Changing a nanobody against a DUF2789 protein

The target was a DUF2789 domain-containing protein from Pseudomonadota.

Target sequence: MEPVDHDMCELFAQLGLPSEPDAVRDFIRRHRPLASGVQLHEASLWTPAQAALLRDALQQDSDWAGVVDRLNAALHP

Starting nanobody, numbered sequentially like the target: QVQLQESGGGLVQPGGSLRLSCTASESIDILIRMGWYRQISGKERELVARIRIKKDSTDYSDSVKGRFTITRDNTKNTVYLQMNSLKRGDTAVYYCNALSSSGNRVYYIWGQGTQVTVSS

Co-folded model of the target and the binder:
Amino acid sequence: MEPVDHDMCELFAQLGLPSEPDAVRDFIRRHRPLASGVQLHEASLWTPAQAALLRDALQQDSDWAGVVDRLNAALHP
Amino acid sequence: QVQLQESGGGLVQPGGSLRLSCTASESIDILIRMGWYRQISGKERELVARIRIKKDSTDYSDSVKGRFTITRDNTKNTVYLQMNSLKRGDTAVYYCNALSSSGNRVYYIWGQGTQVTVSS
């Protein structure tokens, strides 16, 4: 698993999740892999607000989109 | 739904060049972005290059900057990766990727991959 960088920790803070590097690492380990064919923002683990944040970042190609891509890759190894 | 078809992989000597193509089944103008990822054996997939369709801009990983160029041809619904000055460390499976949306849904779309081998 790639090292957890500052941008990933900040994404977790924006999601309202524990955002320390160990907490981020544990979250990813606990929830990977997402089921085949499930898009990142459609996973059942998110609240509606979390899902919307992830979807909007990608849809708007915002500054967060790159970090969200890395989260997707980490959850779909 | 949009489908992606890669081509152009193969065997090349160090210092050589190769051009990858990725053709979409629909107009690429409607996509959020397209790009190339690679998976070096034993490693996780990594971004190589991407082109942001709506923002009309390009990004490259540091490892390929100055050597690889991503371009698009909207008339052919195709994105190209020109790979120059290839090194043995560039050996990988290269995947075309697109990000699309329809309604409230956003999709990651992947090609099946094409092998690039840099060896003497």
């Amino acid at each position: 698993m790639e090292p957890v960088d500052h941008d990933m920790c900040e994404l977790f803070a924006q999601l309202g999740l524990p955002s320390e590097p160990d907490a981020v690492r544990d979250f990813i380990r606990r929830h990977r892999p997402l089921a085949s064919g499930v898009q990142l923002h459609e996973a059942s683990l998110w609240t509606p607000a979390q899902a919307a944040l992830l979807r909007d970042a990608l849809q708007q190609d915002s500054d967060w989109a790159g970090v969200v891509d890395r989260l997707n890759a980490a959850l779909h190894p | 739904q949009v489908q992606l078809q890669e081509s152009g992989g193969g065997l090349v000597q160090p210092g050589g060049s190769l051009r990858l193509s990725c053709t979409a089944s629909e107009s690429i103008d409607i996509l959020i972005r397209m790009g190339w990822y690679r998976q070096i054996s034993g490693k996780e997939r990594e971004l190589v290059a991407r082109i942001r369709i709506k923002k009309d801009s390009t990004d490259y990983s540091d490892s390929v900057k100055g050597r690889f160029t991503i371009t698009r041809d909207n008339t052919k619904n195709t994105v190209y990766l020109q790979m120059n000055s290839l090194k043995r460390g560039d050996t990988a499976v290269y995947y075309c990727n697109a990000l699309s949306s329809s309604g409230n849904r956003v999709y990651y779309i992947w090609g099946q991959g094409t092998q690039v081998t840099v060896s003497s």

All structures and binding effects described here were computed, and none was measured.

1. The first mutant put phenylalanine in place of the binder's Val106, a CDR3 residue that rested against target Leu58 and Gln59. The predicted effect was negative, so the starting design remained the baseline. The ring additionally reached target His41 and Arg55, while binder Ile32 lost touch with Gln59. The extra bulk may have shifted the neighboring loop.

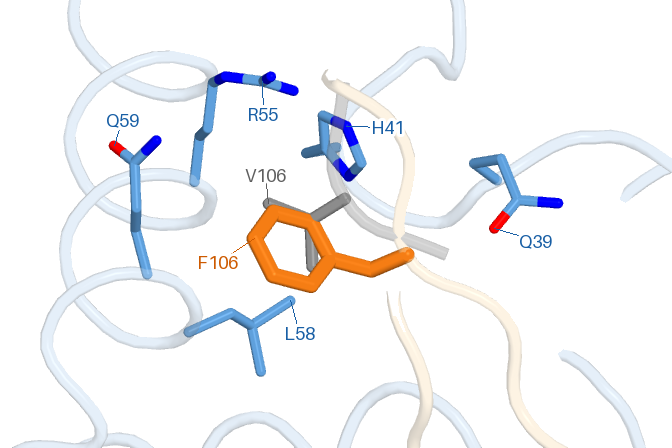
Phenylalanine (orange) in place of Val106 (gray), with target Gln39, His41, Arg55, Leu58 and Gln59 (blue). Each close-up shows one of several predicted models, with close polar atoms joined by dashes; the discussion ignores those that don't recur across predictions.

2. In CDR1, phenylalanine went in place of Ile32, which lay against target Gln59 and Asp61. The calculation disfavored it. The ring traded Asp61 for Leu58, and binder Arg52 stopped packing against Asp61, although binder Lys55 gained a salt bridge there. Isoleucine's smaller, branched shape probably fitted this spot better.

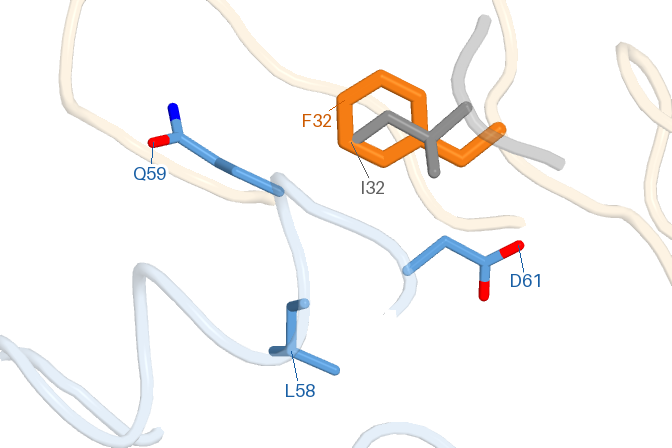
Phenylalanine in place of Ile32, with target Leu58, Gln59 and Asp61.

3. Two CDR2 changes came together: glutamine in place of Arg50, which formed a salt bridge with target Asp69, and arginine in place of Lys54, which had no steady partner. The mutant came out ahead in the prediction and became the baseline. Gln50 made no lasting contact, but Arg54 hydrogen-bonded to the backbone of target Gln59. Arginine's broad, hydrogen-bonding tip may have helped, though either change could have produced the gain.

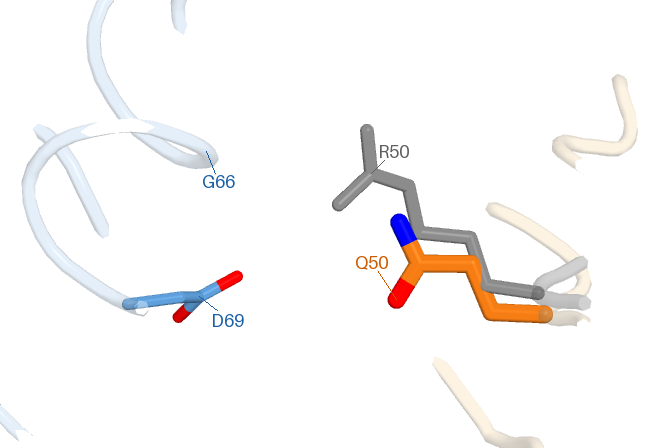
Glutamine in place of Arg50, with target Gly66 and Asp69.

4. Asparagine was tried in place of Ser101, a CDR3 residue touching target Gln59. Predicted binding was about the same, and serine stayed. Asn101 added a hydrogen bond to Gln59, and binder Val106 reached target His41. A new hydrogen bond can be worth little when it merely replaces one with water, as perhaps happened here.

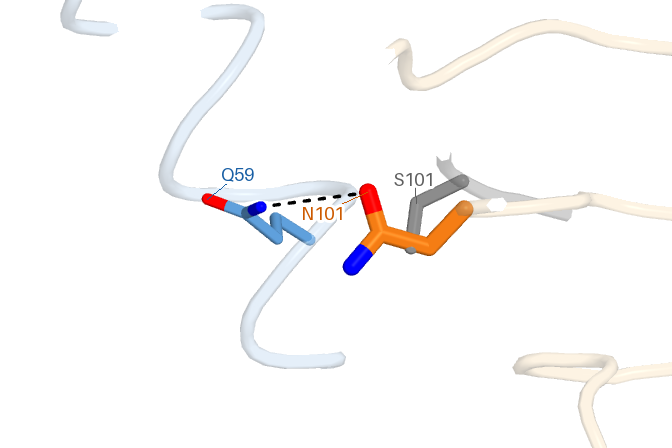
Asparagine in place of Ser101, with target Gln59.

5. This mutant had phenylalanine in place of Tyr107 and glycine in place of Tyr108, both in CDR3. Tyr107 leaned on target Gln39. Tyr108 bonded to Gln39 through its backbone, lay against target Leu58 and Asn72, and hydrogen-bonded to Asp69. The predicted effect was strongly negative, and no reliable binding pose emerged. Stripping away the well-connected Tyr108 side chain was the likelier cause, though it was not tested alone.

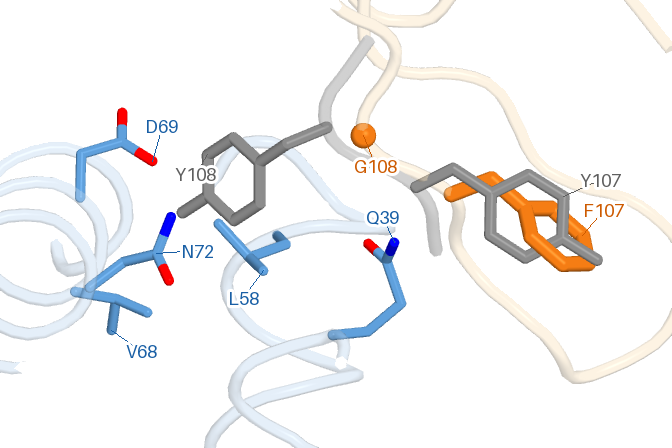
Glycine in place of Tyr108 and phenylalanine in place of Tyr107, with target Gln39, Leu58, Val68, Asp69 and Asn72.

6. Asparagine in place of Ile32 was paired with aspartate in place of Asn104 in CDR3. The isoleucine sat against target Gln59 and Asp61, while Asn104 only grazed target His41 and Arg55. The result was a much poorer predicted binder. Asn32 made little contact and Asp104 held none steadily. Binder Arg52 also lost its packing on Asp61, and Arg54 its bond to Gln59, suggesting that Ile32 had helped seat CDR2.

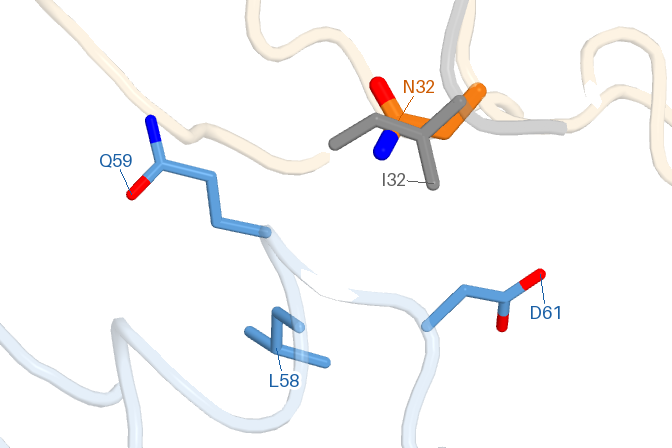
Asparagine in place of Ile32, with target Leu58, Gln59 and Asp61.

7. Phenylalanine in place of Val106 returned, now alongside Gln50 and Arg54. Here the valine touched target Leu58 and Gln59 and made a backbone hydrogen bond to His41. The calculation favored the change, and it joined the baseline. Phe106 packed against target His41, Arg55, Leu58 and Gln59, with its backbone bonded to Gln39. Binder Asn104 and Arg52 gained hydrogen bonds to His41 and Asp61, respectively, although Ile32, Leu99 and Tyr107 lost some packing. The earlier CDR2 changes had apparently allowed a pose that suited the ring.

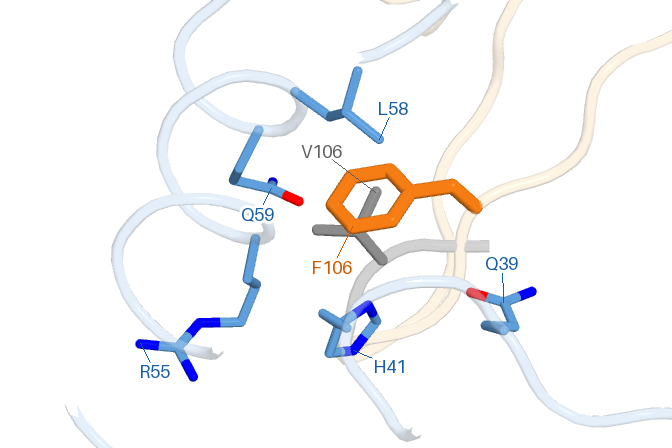
Phenylalanine in place of Val106, with target Gln39, His41, Arg55, Leu58 and Gln59.

8. Arginine went back in place of Gln50, which had no steady contact, together with asparagine in place of Gly103, a CDR3 residue that brushed target Gln59. The mutant came out far behind in the prediction, with no dependable pose. Arg50 may have been a poor match for Phe106, as in the first mutant, or the loop may have needed glycine's flexibility.

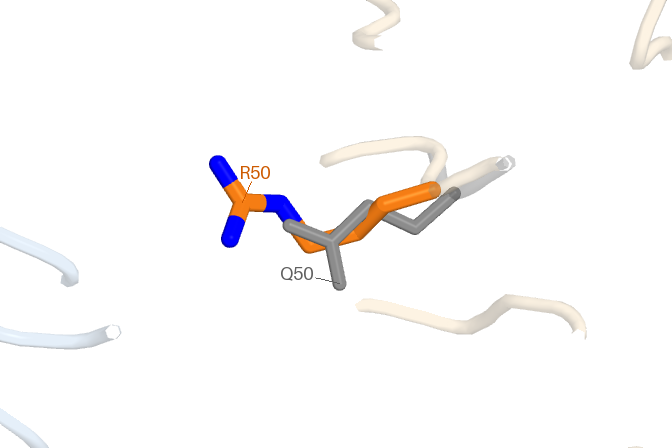
Arginine in place of Gln50, with the mutant laid onto the earlier design's pose and no target residue near enough to draw.

9. Next came proline in place of Arg105. This CDR3 arginine formed a salt bridge with target Glu42, hydrogen-bonded to the backbone of Gly37 and rested on Gln39. The change was heavily disfavored by the calculation, which found no convincing pose. Proline offers neither the charge nor the reach for those contacts, and its rigid ring may also have distorted the loop.

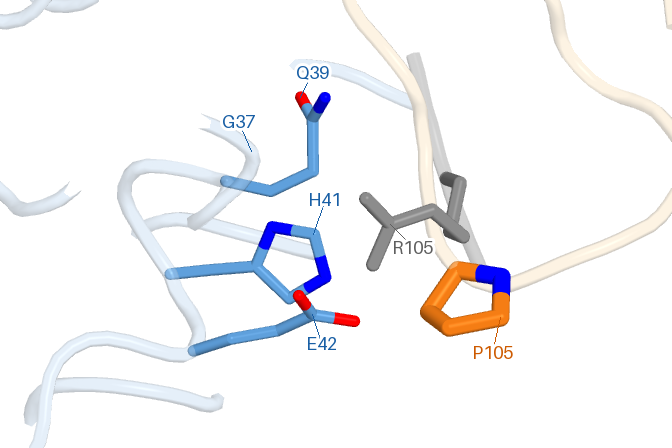
Proline in place of Arg105, with target Gly37, Gln39, His41 and Glu42.

10. CDR3 received aspartate in place of both Ser101 and Asn104. The serine only skimmed target Gln59, while the asparagine touched target Arg55 and bonded through its backbone to His41. The predicted effect was positive, and both changes were carried forward. Asp101 remained peripheral, whereas Asp104 kept the old contacts and added a salt bridge with Arg55. Framework Glu44 also moved away from the like-charged target Glu2. Better charge matching was a plausible reason, but neither aspartate could be credited alone.

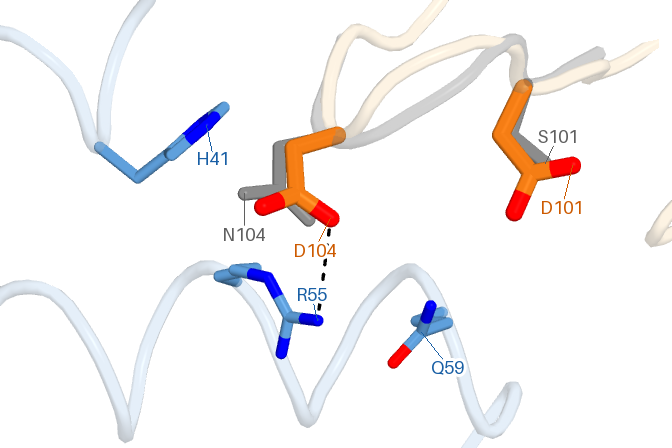
Aspartate in place of Asn104 and Ser101, with target His41, Arg55 and Gln59.

11. Glycine was put in place of Phe106, whose ring lay against target His41, Arg55, Leu58 and Gln59. This made a far poorer predicted binder. Gly106 scarcely met the target, binder Asp104 lost its bond to His41, and Arg52 loosened its hold on Asp61. Renewed packing by binder Ile32 and Leu99 did not compensate, which suggested that the ring anchored the surrounding interface.

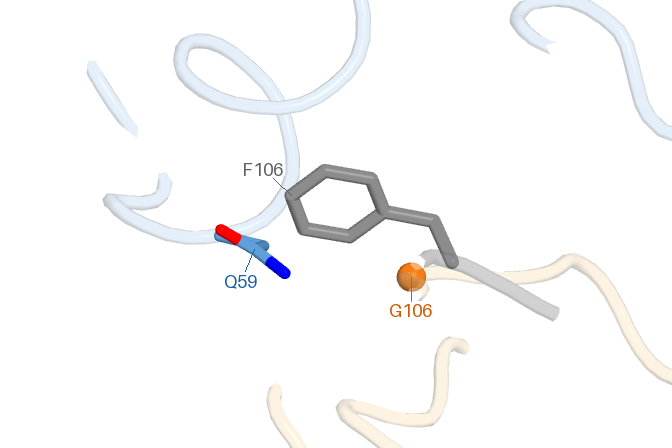
Glycine in place of Phe106, with target Gln59 and the old binder laid onto the new pose.

12. This mutant combined serine in place of Asp29, a CDR1 residue without a steady contact, with asparagine in place of Asp104, the salt-bridge partner of target Arg55. The prediction hardly moved, and the baseline stood. Ser29 found no partner either, and Asn104 kept only the backbone bond to target His41. The salt bridge therefore seemed dispensable, unless the serine had offset its loss.

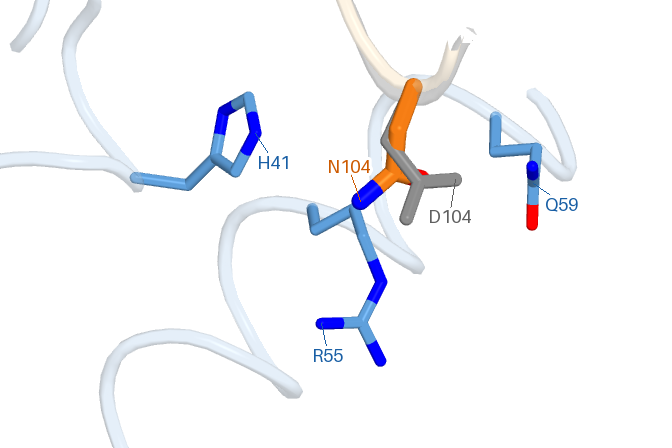
Asparagine in place of Asp104, with target His41, Arg55 and Gln59.

13. In CDR3, arginine went in place of Leu99, which was only just in contact with target Leu58, and tyrosine in place of Asp104, which paired with target Arg55. The mutant came out behind in the prediction. Arg99 bonded to the Leu58 backbone and formed a salt bridge with target Asp69, while Tyr104 left Arg55 for Gln59. However, binder Ile32 and Arg52 stopped packing on Asp61, and Arg54 lost its bond to Gln59. The larger side chains may have gained their contacts by displacing CDR1 and CDR2.

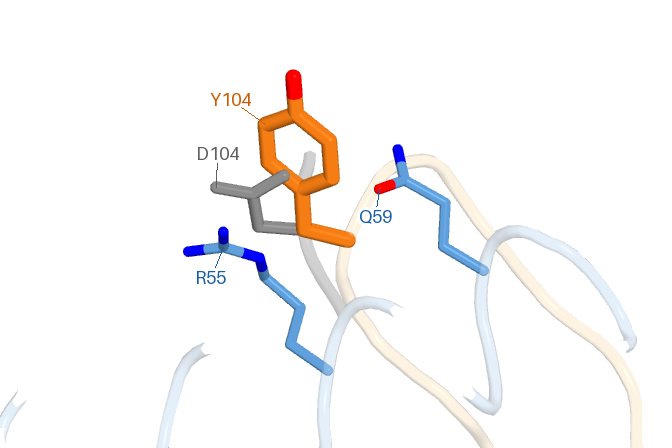
Tyrosine in place of Asp104, with target Arg55 and Gln59.

14. Tyrosine in place of Ile32, which touched target Asp61, was combined with leucine in place of Phe106, which covered the patch around target Leu58. The calculation strongly disfavored the pair. Leu106 reached the same patch but lacked the backbone bond to target Gln39, and Tyr32 lay on Gln59 instead of Asp61. Binder Arg52 lost its salt bridge, and Arg54 and Asp104 lost hydrogen bonds. A ring at position 32 again looked ill-fitting, though leucine may have shared the blame.

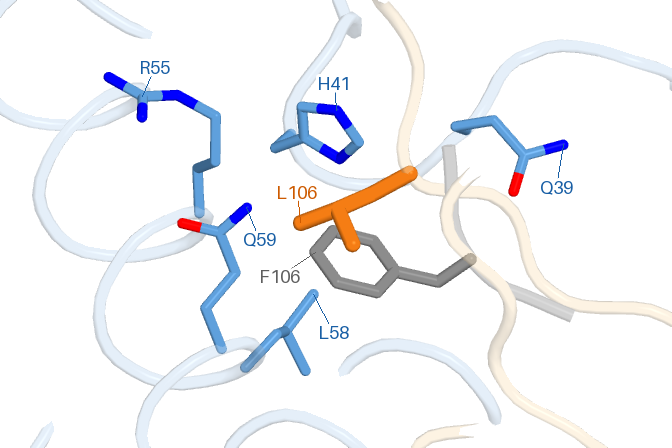
Leucine in place of Phe106, with target Gln39, His41, Arg55, Leu58 and Gln59.

15. Leucine went in place of Asp104 and threonine in place of Arg105. The old residues had formed salt bridges with target Arg55 and Glu42, respectively. The predicted effect was sharply negative, and no trustworthy pose was found. Since position 104 had tolerated losing its charge, suspicion fell more on removing Arg105, although a hydrophobic leucine among polar residues could also have hurt.

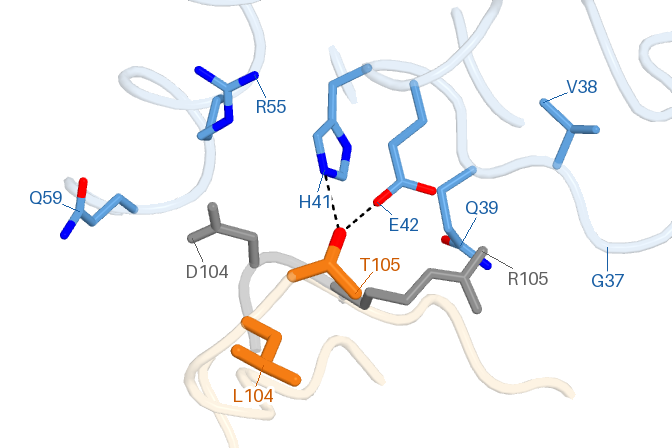
Threonine in place of Arg105 and leucine in place of Asp104, with target Gly37, Val38, Gln39, His41, Glu42, Arg55 and Gln59.

16. Here glutamate stood in place of the binder's Lys55, and histidine in place of Tyr107. The CDR2 lysine touched target Asp61 and formed a salt bridge with Asp63, while the tyrosine made only glancing contact with Gln39. The mutant was a much poorer predicted binder, without a credible pose. Repulsion between glutamate and the target's aspartates was the natural explanation, though histidine's part was not separated out.

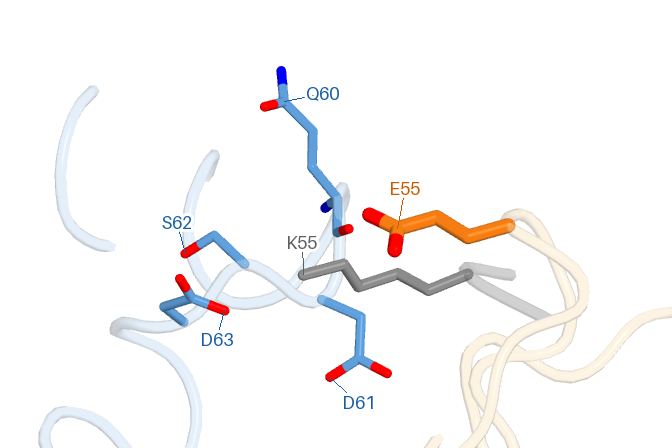
Glutamate in place of binder Lys55, with target Gln60, Asp61, Ser62 and Asp63.

17. Arginine in place of binder Lys55 came with asparagine in place of Asp104. The old side chains paired with target Asp63 and Arg55, respectively. The predicted effect was roughly neutral, so neither change was kept. Both salt bridges disappeared, but the new arginine touched target Asp61 and bonded to its backbone, and Asn104 held on to His41. Either positive side chain appeared to suit the acidic loop.

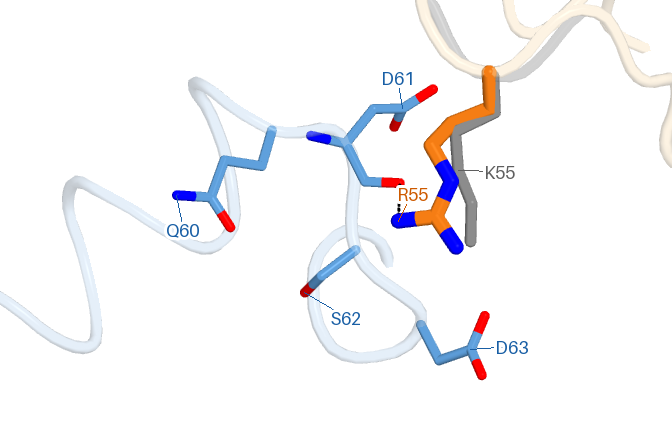
Arginine in place of binder Lys55, with target Gln60, Asp61, Ser62 and Asp63.

18. Asparagine in place of Ile32, which rested on target Asp61, was joined by isoleucine in place of Ser100, a CDR3 residue with no steady contact. The mutant fell far behind in the prediction. Asn32 hardly reached the target, and Ile100 found no partner. Binder Arg52 again lost packing on Asp61, and Arg54 its bond to Gln59. Seeing this in both Asn32 mutants pointed to position 32 without proving it responsible.

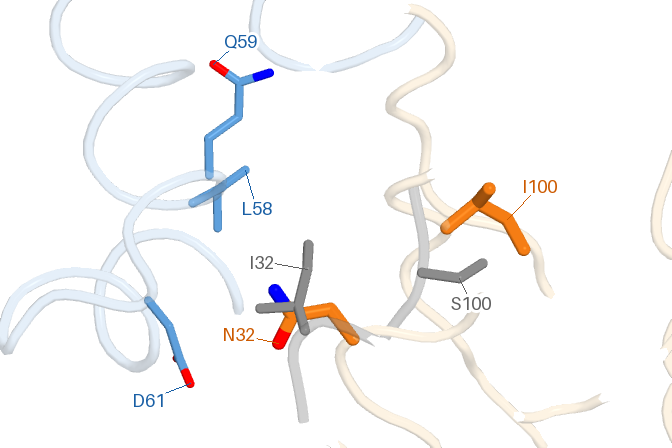
Asparagine in place of Ile32 and isoleucine in place of Ser100, with target Leu58, Gln59 and Asp61.

The best design was the tenth mutant, carrying Gln50, Arg54, Asp101, Asp104 and Phe106. It was a far better predicted binder than the starting nanobody, and its interface was modelled with confidence.

Final sequence: QVQLQESGGGLVQPGGSLRLSCTASESIDILIRMGWYRQISGKERELVAQIRIRKDSTDYSDSVKGRFTITRDNTKNTVYLQMNSLKRGDTAVYYCNALSDSGDRFYYIWGQGTQVTVSS

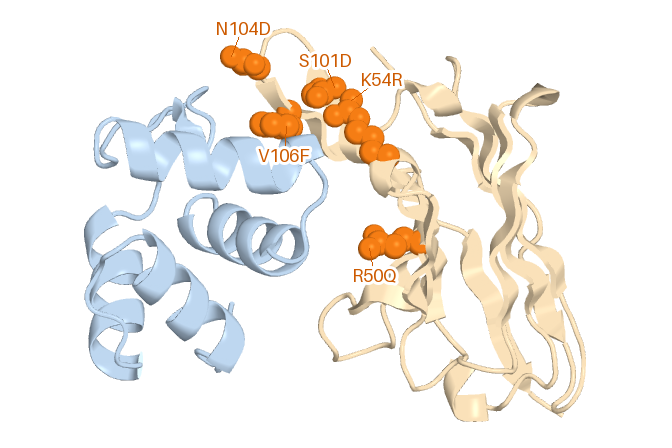
The final complex, with the target pale blue, the binder pale orange and the side chains that differ from the start as orange spheres.

For this target, the predictions favored positive side chains facing the acidic residues: binder Arg33 at Asp61 and Asp69, Arg52 at Asp61, lysine or arginine at position 55 beside Asp61 and Asp63, and Arg105 at Glu42. Binder Arg54 added a bond to the Gln59 backbone. Arg33 and Arg52 were never varied, so their case rested on contacts alone.

The predictions also favored Phe106 against target His41, Arg55, Leu58 and Gln59, provided Gln50 and Arg54 were present, along with Ile32 beside Asp61 and Tyr108 at Asp69. Position 104 appeared to accept either aspartate or asparagine, each keeping a backbone bond to His41.

The things to avoid, often judged from paired changes, were rings or asparagine at position 32, glycine at 106 or 108, removal of Arg105, and a negative charge at binder position 55. Extra contacts tended not to help in the predictions when they came with a looser hold on the target's Gln59 and Asp61.